The target is hydroxymethylglutaryl-CoA reductase from the TACK group, possibly just one domain of it.

Target sequence: MAIPYVKGSLKNIDKDGDGVPDHIQFKLVNHIGSGSVYVSRVQVLVNGEDLTENTTFKIGDSPPRPAKAPGYVSSNYGDEILVEIKHNGKIGPGRHKIKLAVESSFGPYVLEFEDTI

Starting binder: QSINIRALYAQFSPSDRRRARRFFRQIRRAKSRREAIRILRRMKRAMPPQYNFAINVAIFMLQ

Predicted structure:
């Protein structure tokens, strides 16, 4: 697995404190190696809905970046990748399917997983 | 199932492309995903470590 999902890391968080979770969050790990690659876009689907516009990635200690933003992505082997997706309260407890389609200079790479909140 | 060999080739310097020429020929002629992965692993051992990331990406794209 090039970028494994951290089993059990999927959670629903309430960032605005109104009692209704509004973001989901999960972790991946870079098991490819240390390097850089040009990424044009990371498409993100939750239960088949495209939430790419609502998604940020934080790689290691770097600032969060939008999933839709093109650019070079640098990472060291073993870096934790924190993915955060705003959903405005429409994702609740239960089983959820996550799909990420990374569009890079090497072509598409698809990661899919399912977990429970 | 085809490897994006052009993307991998583009990562190599002109001089290292010459050194890797036999490997690229072998990858293009590989008859299975497993054979291509074996060739890529041999290539990783033979080439300077700065190419490990790109070779690893190629391996993972075949899996």
């Amino acid at each position: 697995m090039a970028i494994p999902y951290v089993k059990g890391s999927l959670k629903n968080i309430d960032k605005d404190g109104d009692g209704v979770p509004d973001h989901i969050q999960f972790k991946l790990v870079n098991h490819i190696g240390s390097g850089s690659v040009y990424v044009s876009r990371v498409q993100v689907l939750v239960n088949g809905e495209d939430l790419t516009e609502n998604t940020t990635f934080k790689i290691g200690d770097s600032p969060p970046r939008p999933a839709k933003a093109p650019g070079y992505v640098s990472s060291n082997y073993g870096d934790e990748i924190l993915v955060e997706i705003k959903h405005n309260g429409k994702i609740g407890p239960g089983r959820h399917k996550i799909k990420l389609a990374v569009e890079s200079s090497f072509g598409p790479y698809v990661l899919e997983f399912e977990d429970t909140i | 199932q085809s490897i994006n060999i052009r993307a991998l080739y583009a990562q190599f310097s002109p001089s290292d492309r010459r050194r890797a020429r036999r490997f690229f020929r072998q990858i293009r002629r590989a008859k299975s995903r497993r054979e291509a992965i074996r060739i890529l692993r041999r290539m990783k051992r033979a080439m300077p470590p700065q190419y490990n990331f790109a070779i690893n990406v190629a391996i993972f794209m075949l899996q």

Every structure here is a computed model of target and binder, and every outcome is a prediction rather than a measurement.

Does V57L impair binding to the target?

Prediction: No, it improves binding. Val57, in the binder's fourth helix, touches only the target's Phe106. Leucine keeps that contact and also reaches the target's Ile32 and Val37, so its extra length probably fills out a hydrophobic patch. This variant becomes the current lead, the design that new mutations build on and are compared with.

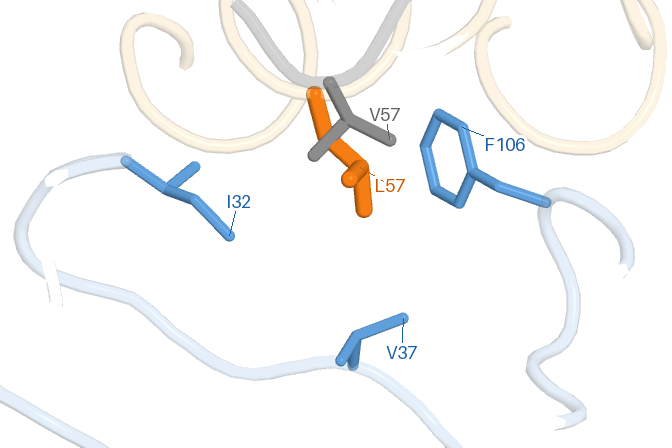
V57L beside the target's Ile32, Val37 and Phe106, with the old side chain gray, the new one orange and target residues blue. Here and below, any dashes link polar atoms that lie close in one sampled model; the text goes by what most predictions agree on, which may be fewer bonds.

Relative to the current lead, is the A7G variant a tighter or a looser binder?

Prediction: Neither; affinity is about the same. Ala7, in the binder's first helix, rests against the target's Phe106, while glycine only grazes Ser105 and Phe106. The methyl group seems to contribute little, and the current lead keeps alanine.

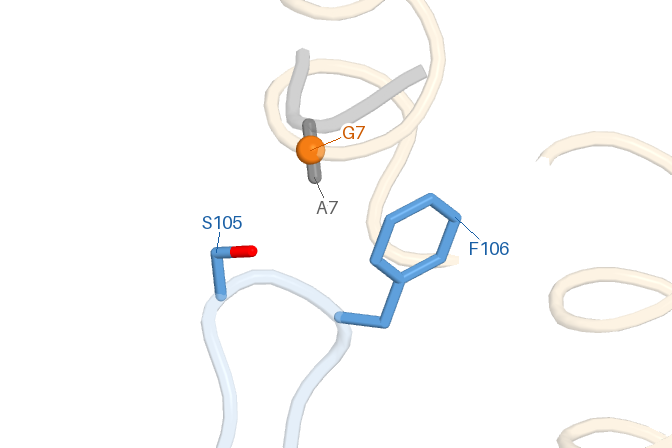
A7G with the target's Ser105 and Phe106.

After A7L and L57A together, how well does the binder bind?

Prediction: Probably less well than before. The binder's Ala7 and Leu57 both touch the target's Phe106, and the variant cannot be placed reliably. Alanine at 57 is likely too short to reach Ile32 and Val37, and leucine at 7 may crowd the interface, but the effects cannot be separated. Both mutations are dropped.

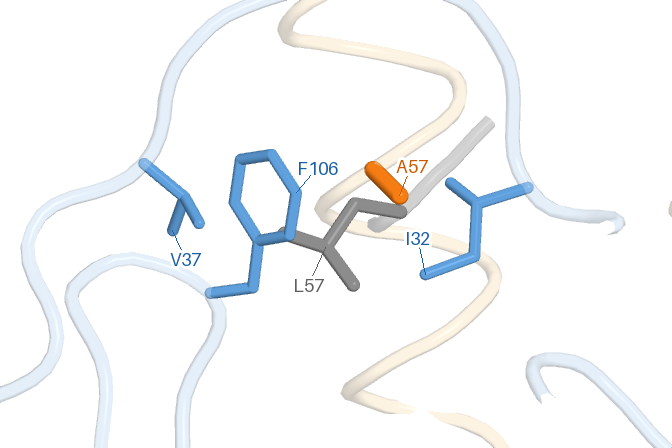
L57A with the target's Ile32, Val37 and Phe106.

Is the A7K and L8K variant a stronger binder, a weaker binder, or unchanged?

Prediction: A much weaker binder. Ala7 and its first-helix neighbor Leu8 offer nonpolar surface to the target's Phe106. With lysines there, no dependable binding position emerges. Burying charge beside that ring may be costly, though neither mutation can be blamed alone, and neither is kept.

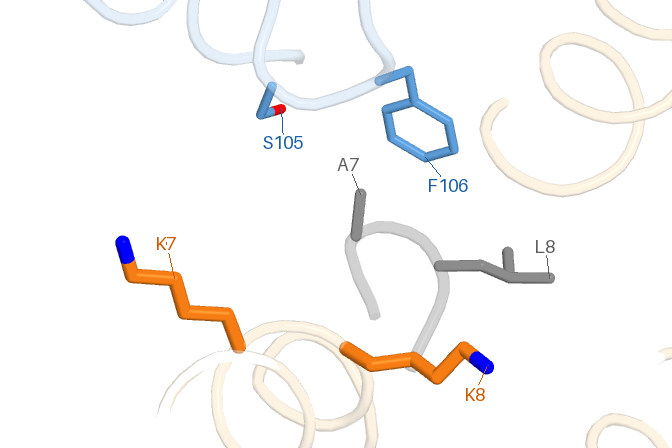
A7K and L8K, laid onto the earlier design's pose, with the target's Ser105 and Phe106.

If L8I goes into the binder, is the complex more or less stable?

Prediction: Less stable. Isoleucine still touches the target's Phe106, and the binder's Asn4 and Ala54 gain contacts with that residue. However, the binder's Ala7 loses Phe106, Leu57 loses Val37 and Met61 loses Tyr109. Branching closer to the backbone may shift how the helices sit, so Leu8 stays.

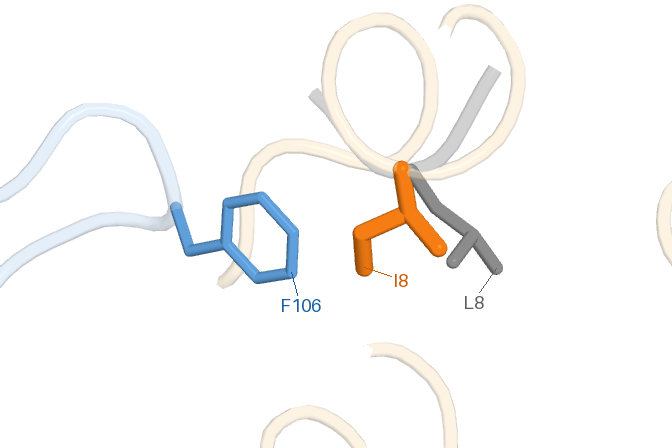
L8I with the target's Phe106.

What's the effect of N56Y on binding?

Prediction: Negative, and strongly so. Asn56, in the binder's fourth helix, lies against the target's Ile32 and hydrogen-bonds to its backbone. The tyrosine variant has no trustworthy modeled arrangement. A long aromatic side chain probably cannot replace a short amide there, and asparagine is retained.

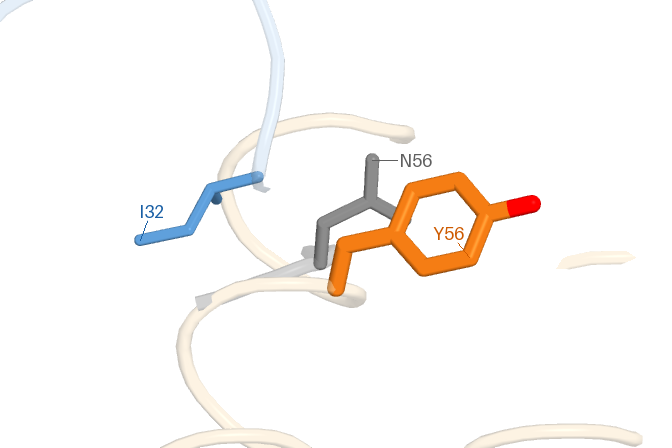
N56Y with the target's Ile32.

Does F53T impair binding to the target?

Prediction: Yes, severely. The binder's Phe53, also in the fourth helix, lies along the target from Ile32 through Gly33, Ser34, Gly35 and Ser36 to Val37, where a loop runs into a strand. Glycines leave backbone exposed, which suits a flat ring. Threonine is probably too small to cover this stretch, and its binding position is uncertain. Phe53 stays.

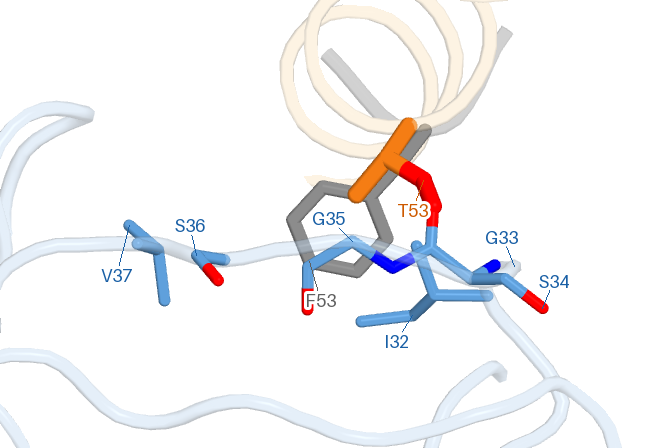
F53T with the target's Ile32 through Val37.

Compared with the current lead, is the N56W variant a tighter or a looser binder?

Prediction: Far looser. Like tyrosine, tryptophan replaces the amide that bonds to the backbone of the target's Ile32, and it too leaves the complex poorly defined. Either lost hydrogen bonding or added bulk could explain both results. The binder keeps Asn56.

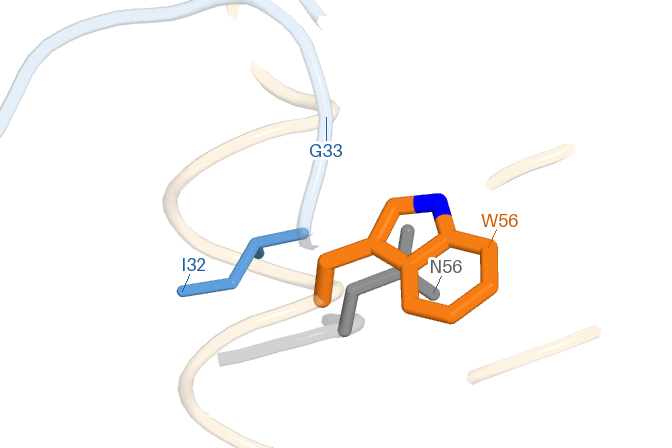
N56W with the target's Ile32 and Gly33.

How well does the binder bind after F60L?

Prediction: Probably far better than before. Phe60, in the binder's fourth helix, touches the target's Ala2 and Ile32, whereas leucine meets Ala2 and Tyr109. Elsewhere, the binder's Ala7 gains contact with Ser105, and its Gln11 hydrogen-bonds to the backbone of Ser36. The smaller side chain may let the whole binder settle more snugly. F60L joins the current lead.

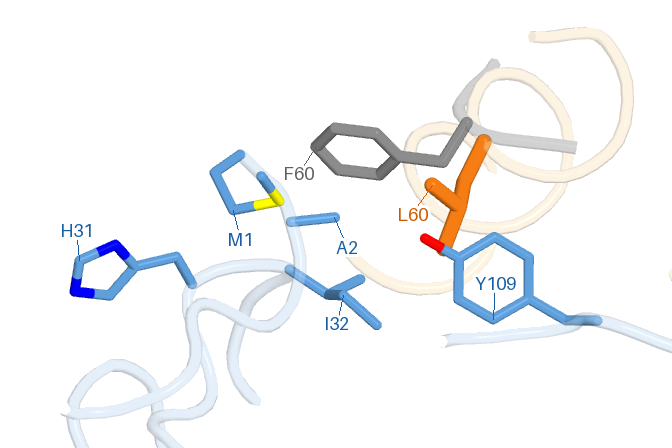
F60L with the target's Met1, Ala2, His31, Ile32 and Tyr109.

Which bin does L8F belong in: stronger binder, weaker binder, or no change?

Prediction: Weaker binder. Phenylalanine touches the target's Phe106 as leucine does. The binder's Ile3 also gains contact with Phe106, and its Asn4 forms a backbone hydrogen bond to it. These gains don't explain the decline, though the L8I result also hints that leucine's shape matters. Leu8 remains.

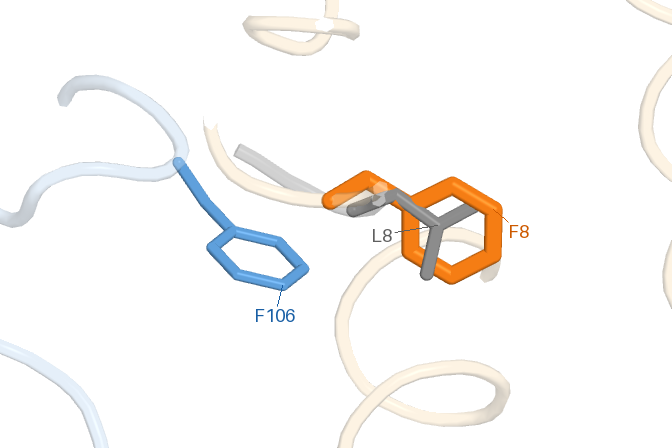
L8F with the target's Phe106.

If L8Y and F53Y both go in, is the complex more or less stable?

Prediction: Much less stable. The binder's Leu8 touches the target's Phe106 and its Phe53 covers Ile32 through Val37, but the double variant cannot be positioned with any certainty. Each tyrosine brings a hydroxyl that may be buried without a partner, and either or both could be responsible. The pair is discarded.

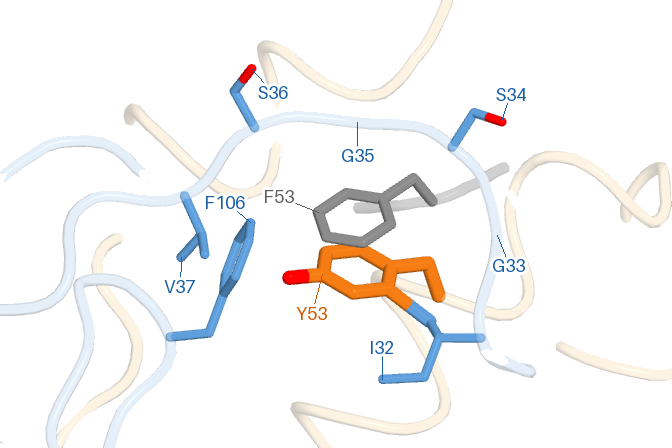
F53Y with the target's Ile32 through Val37 and Phe106.

What does M61S do to binding?

Prediction: Negative. Met61, in the binder's fourth helix, stretches across the target's Phe106, Gly107, Pro108 and Tyr109. Serine only brushes Phe106. A short polar side chain probably leaves this largely nonpolar surface uncovered, so the mutation is dropped.

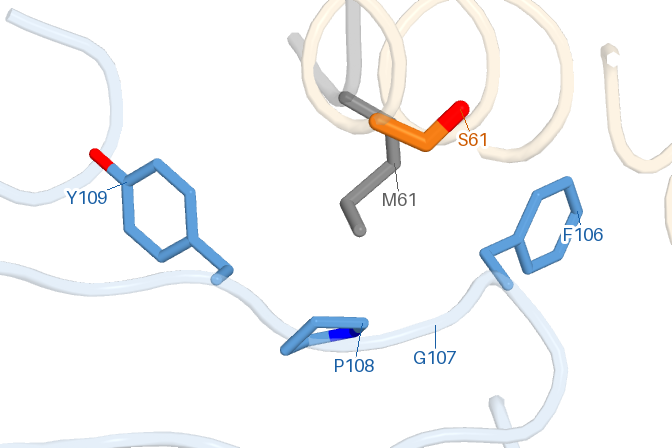
M61S with the target's Phe106, Gly107, Pro108 and Tyr109.

Does L60Y impair binding to the target?

Prediction: Yes, greatly. Leu60 touches the target's Ala2 and Tyr109, while tyrosine meets Met1, Ala2 and Ile32, much as the original phenylalanine did. The hydrogen bond from the binder's Gln11 to Ser36 also disappears. Both aromatic residues fare worse than leucine here, suggesting that a ring is too bulky. Leu60 is kept.

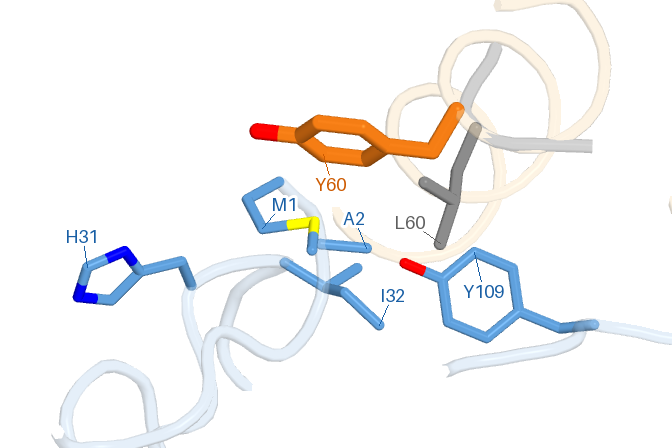
L60Y with the target's Met1, Ala2, His31, Ile32 and Tyr109.

Against the current lead, is the I3L variant a tighter or a looser binder?

Prediction: Tighter. The binder's Ile3, in the loop before its first helix, has no consistent contact with the target. Leucine reaches the target's Phe106, and the binder's neighboring Asn4 gains a backbone-to-backbone hydrogen bond with that residue. Moving the side chain's branch outward may help the loop lie against the target. I3L enters the current lead.

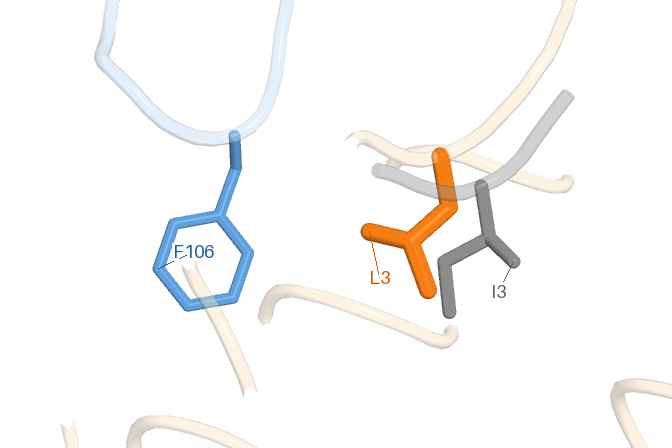
I3L with the target's Phe106.

After L3I and A7P, how well does the binder bind?

Prediction: Probably less well than before. Proline touches the target's Ser105 and Phe106 just as Ala7 does, but the restored Ile3 loses Phe106. The binder's Asn4 also gives up its hydrogen bonds to Ser105 and Phe106. Undoing I3L could account for the decline, so any strain from proline in the helix remains unproven. Neither mutation is kept.

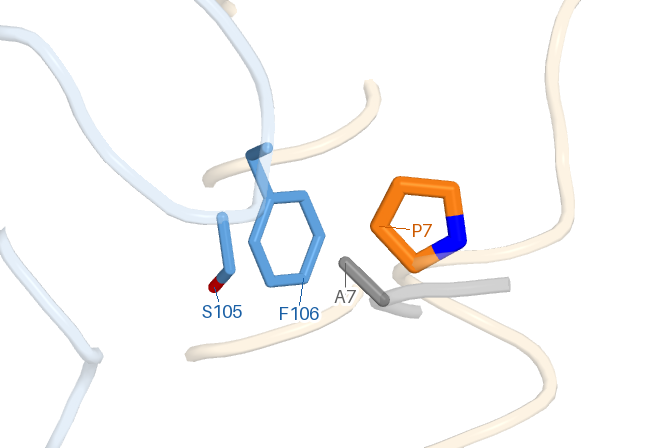
A7P with the target's Ser105 and Phe106.

Do Q11E and M61I together give a stronger binder, a weaker binder, or no change?

Prediction: A stronger binder. Glu11, in the binder's first helix, still touches the target's Phe106 but lacks glutamine's hydrogen bond to Ser36. Ile61 keeps Phe106, Gly107 and Tyr109 while letting go of Pro108. The binder's Ala54 gains Phe106 and Leu57 gains Tyr109, while Ala7 loses Ser105, Ala58 loses Phe106 and Leu60 sheds a contact with Ile32. This mixed exchange offers no clear explanation, and neither mutation can take the credit alone. Both join the current lead.

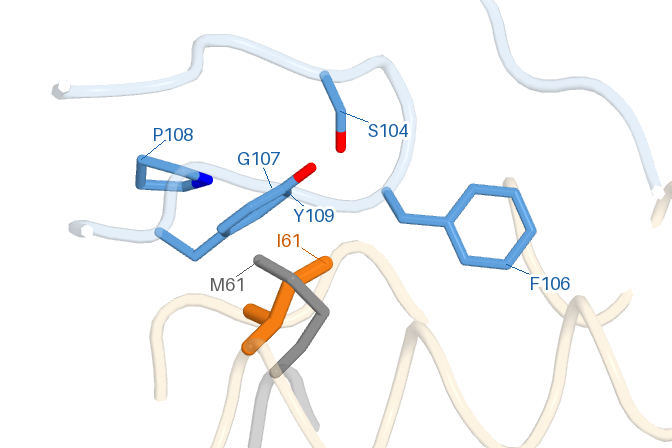
M61I with the target's Ser104, Phe106, Gly107, Pro108 and Tyr109.

With A7Y and F53T in the binder, is the complex more or less stable?

Prediction: Far less stable. Ala7 sits against the target's Phe106 and Phe53 spans Ile32 through Val37, but the variant has no reliable placement. F53T alone already causes a large predicted loss, so this says little about tyrosine at 7. Both mutations are dropped.

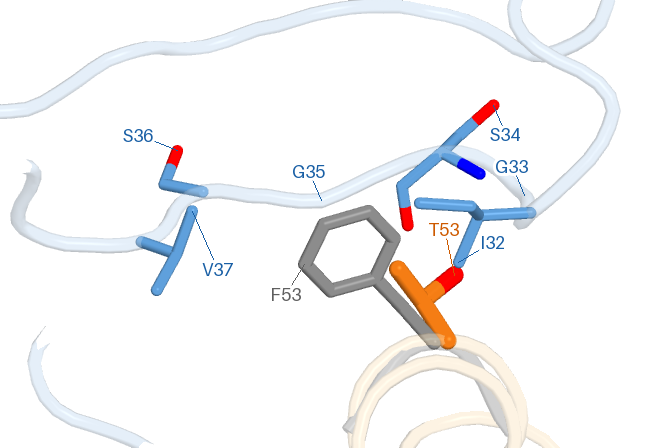
F53T, laid onto the earlier design's pose, with the target's Ile32 through Val37.

The best design overall carries I3L, Q11E, V57L, F60L and M61I. It is predicted to bind far better than the starting binder, with a confidently modeled interface.

Final binder: QSLNIRALYAEFSPSDRRRARRFFRQIRRAKSRREAIRILRRMKRAMPPQYNFAINLAILILQ

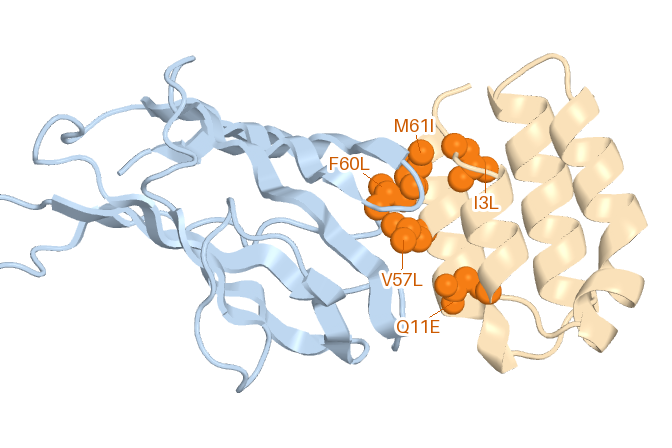
The whole final complex, with the target pale blue, the binder pale orange and the side chains that differ from the start as orange spheres.

The predictions favor a binder that surrounds the target's Phe106 with mostly nonpolar surface. In the final model, binder positions 4, 7, 8, 11, 54, 57 and 61 all meet it. Leucine is preferred at 57, where it also reaches Ile32, Val37 and Tyr109, and at 8, where it outperforms isoleucine and phenylalanine. Position 61 appears to need a sizable hydrophobic residue, methionine or isoleucine, to cover Gly107 and Tyr109. Position 7 works with alanine or glycine, while larger residues there appear only in combinations that fare worse.

Along the target's Ile32 to Val37 stretch, the models favor a phenylalanine ring at binder position 53 and an asparagine at 56 that bonds to Ile32's backbone. Position 60 does best with leucine, against the target's Ala2, Ile3 and Tyr109. The binder's Asn4 adds hydrogen bonds to the backbone of Ser105 and Phe106. Leucine at binder position 3 may support these, although its own contact does not persist in the final model. Glu11 is supported only together with Ile61.

The predictions argue against aromatic rings at binder positions 8, 56 and 60, small polar residues at 53 and 61, and a pair of lysines beside the target's Phe106.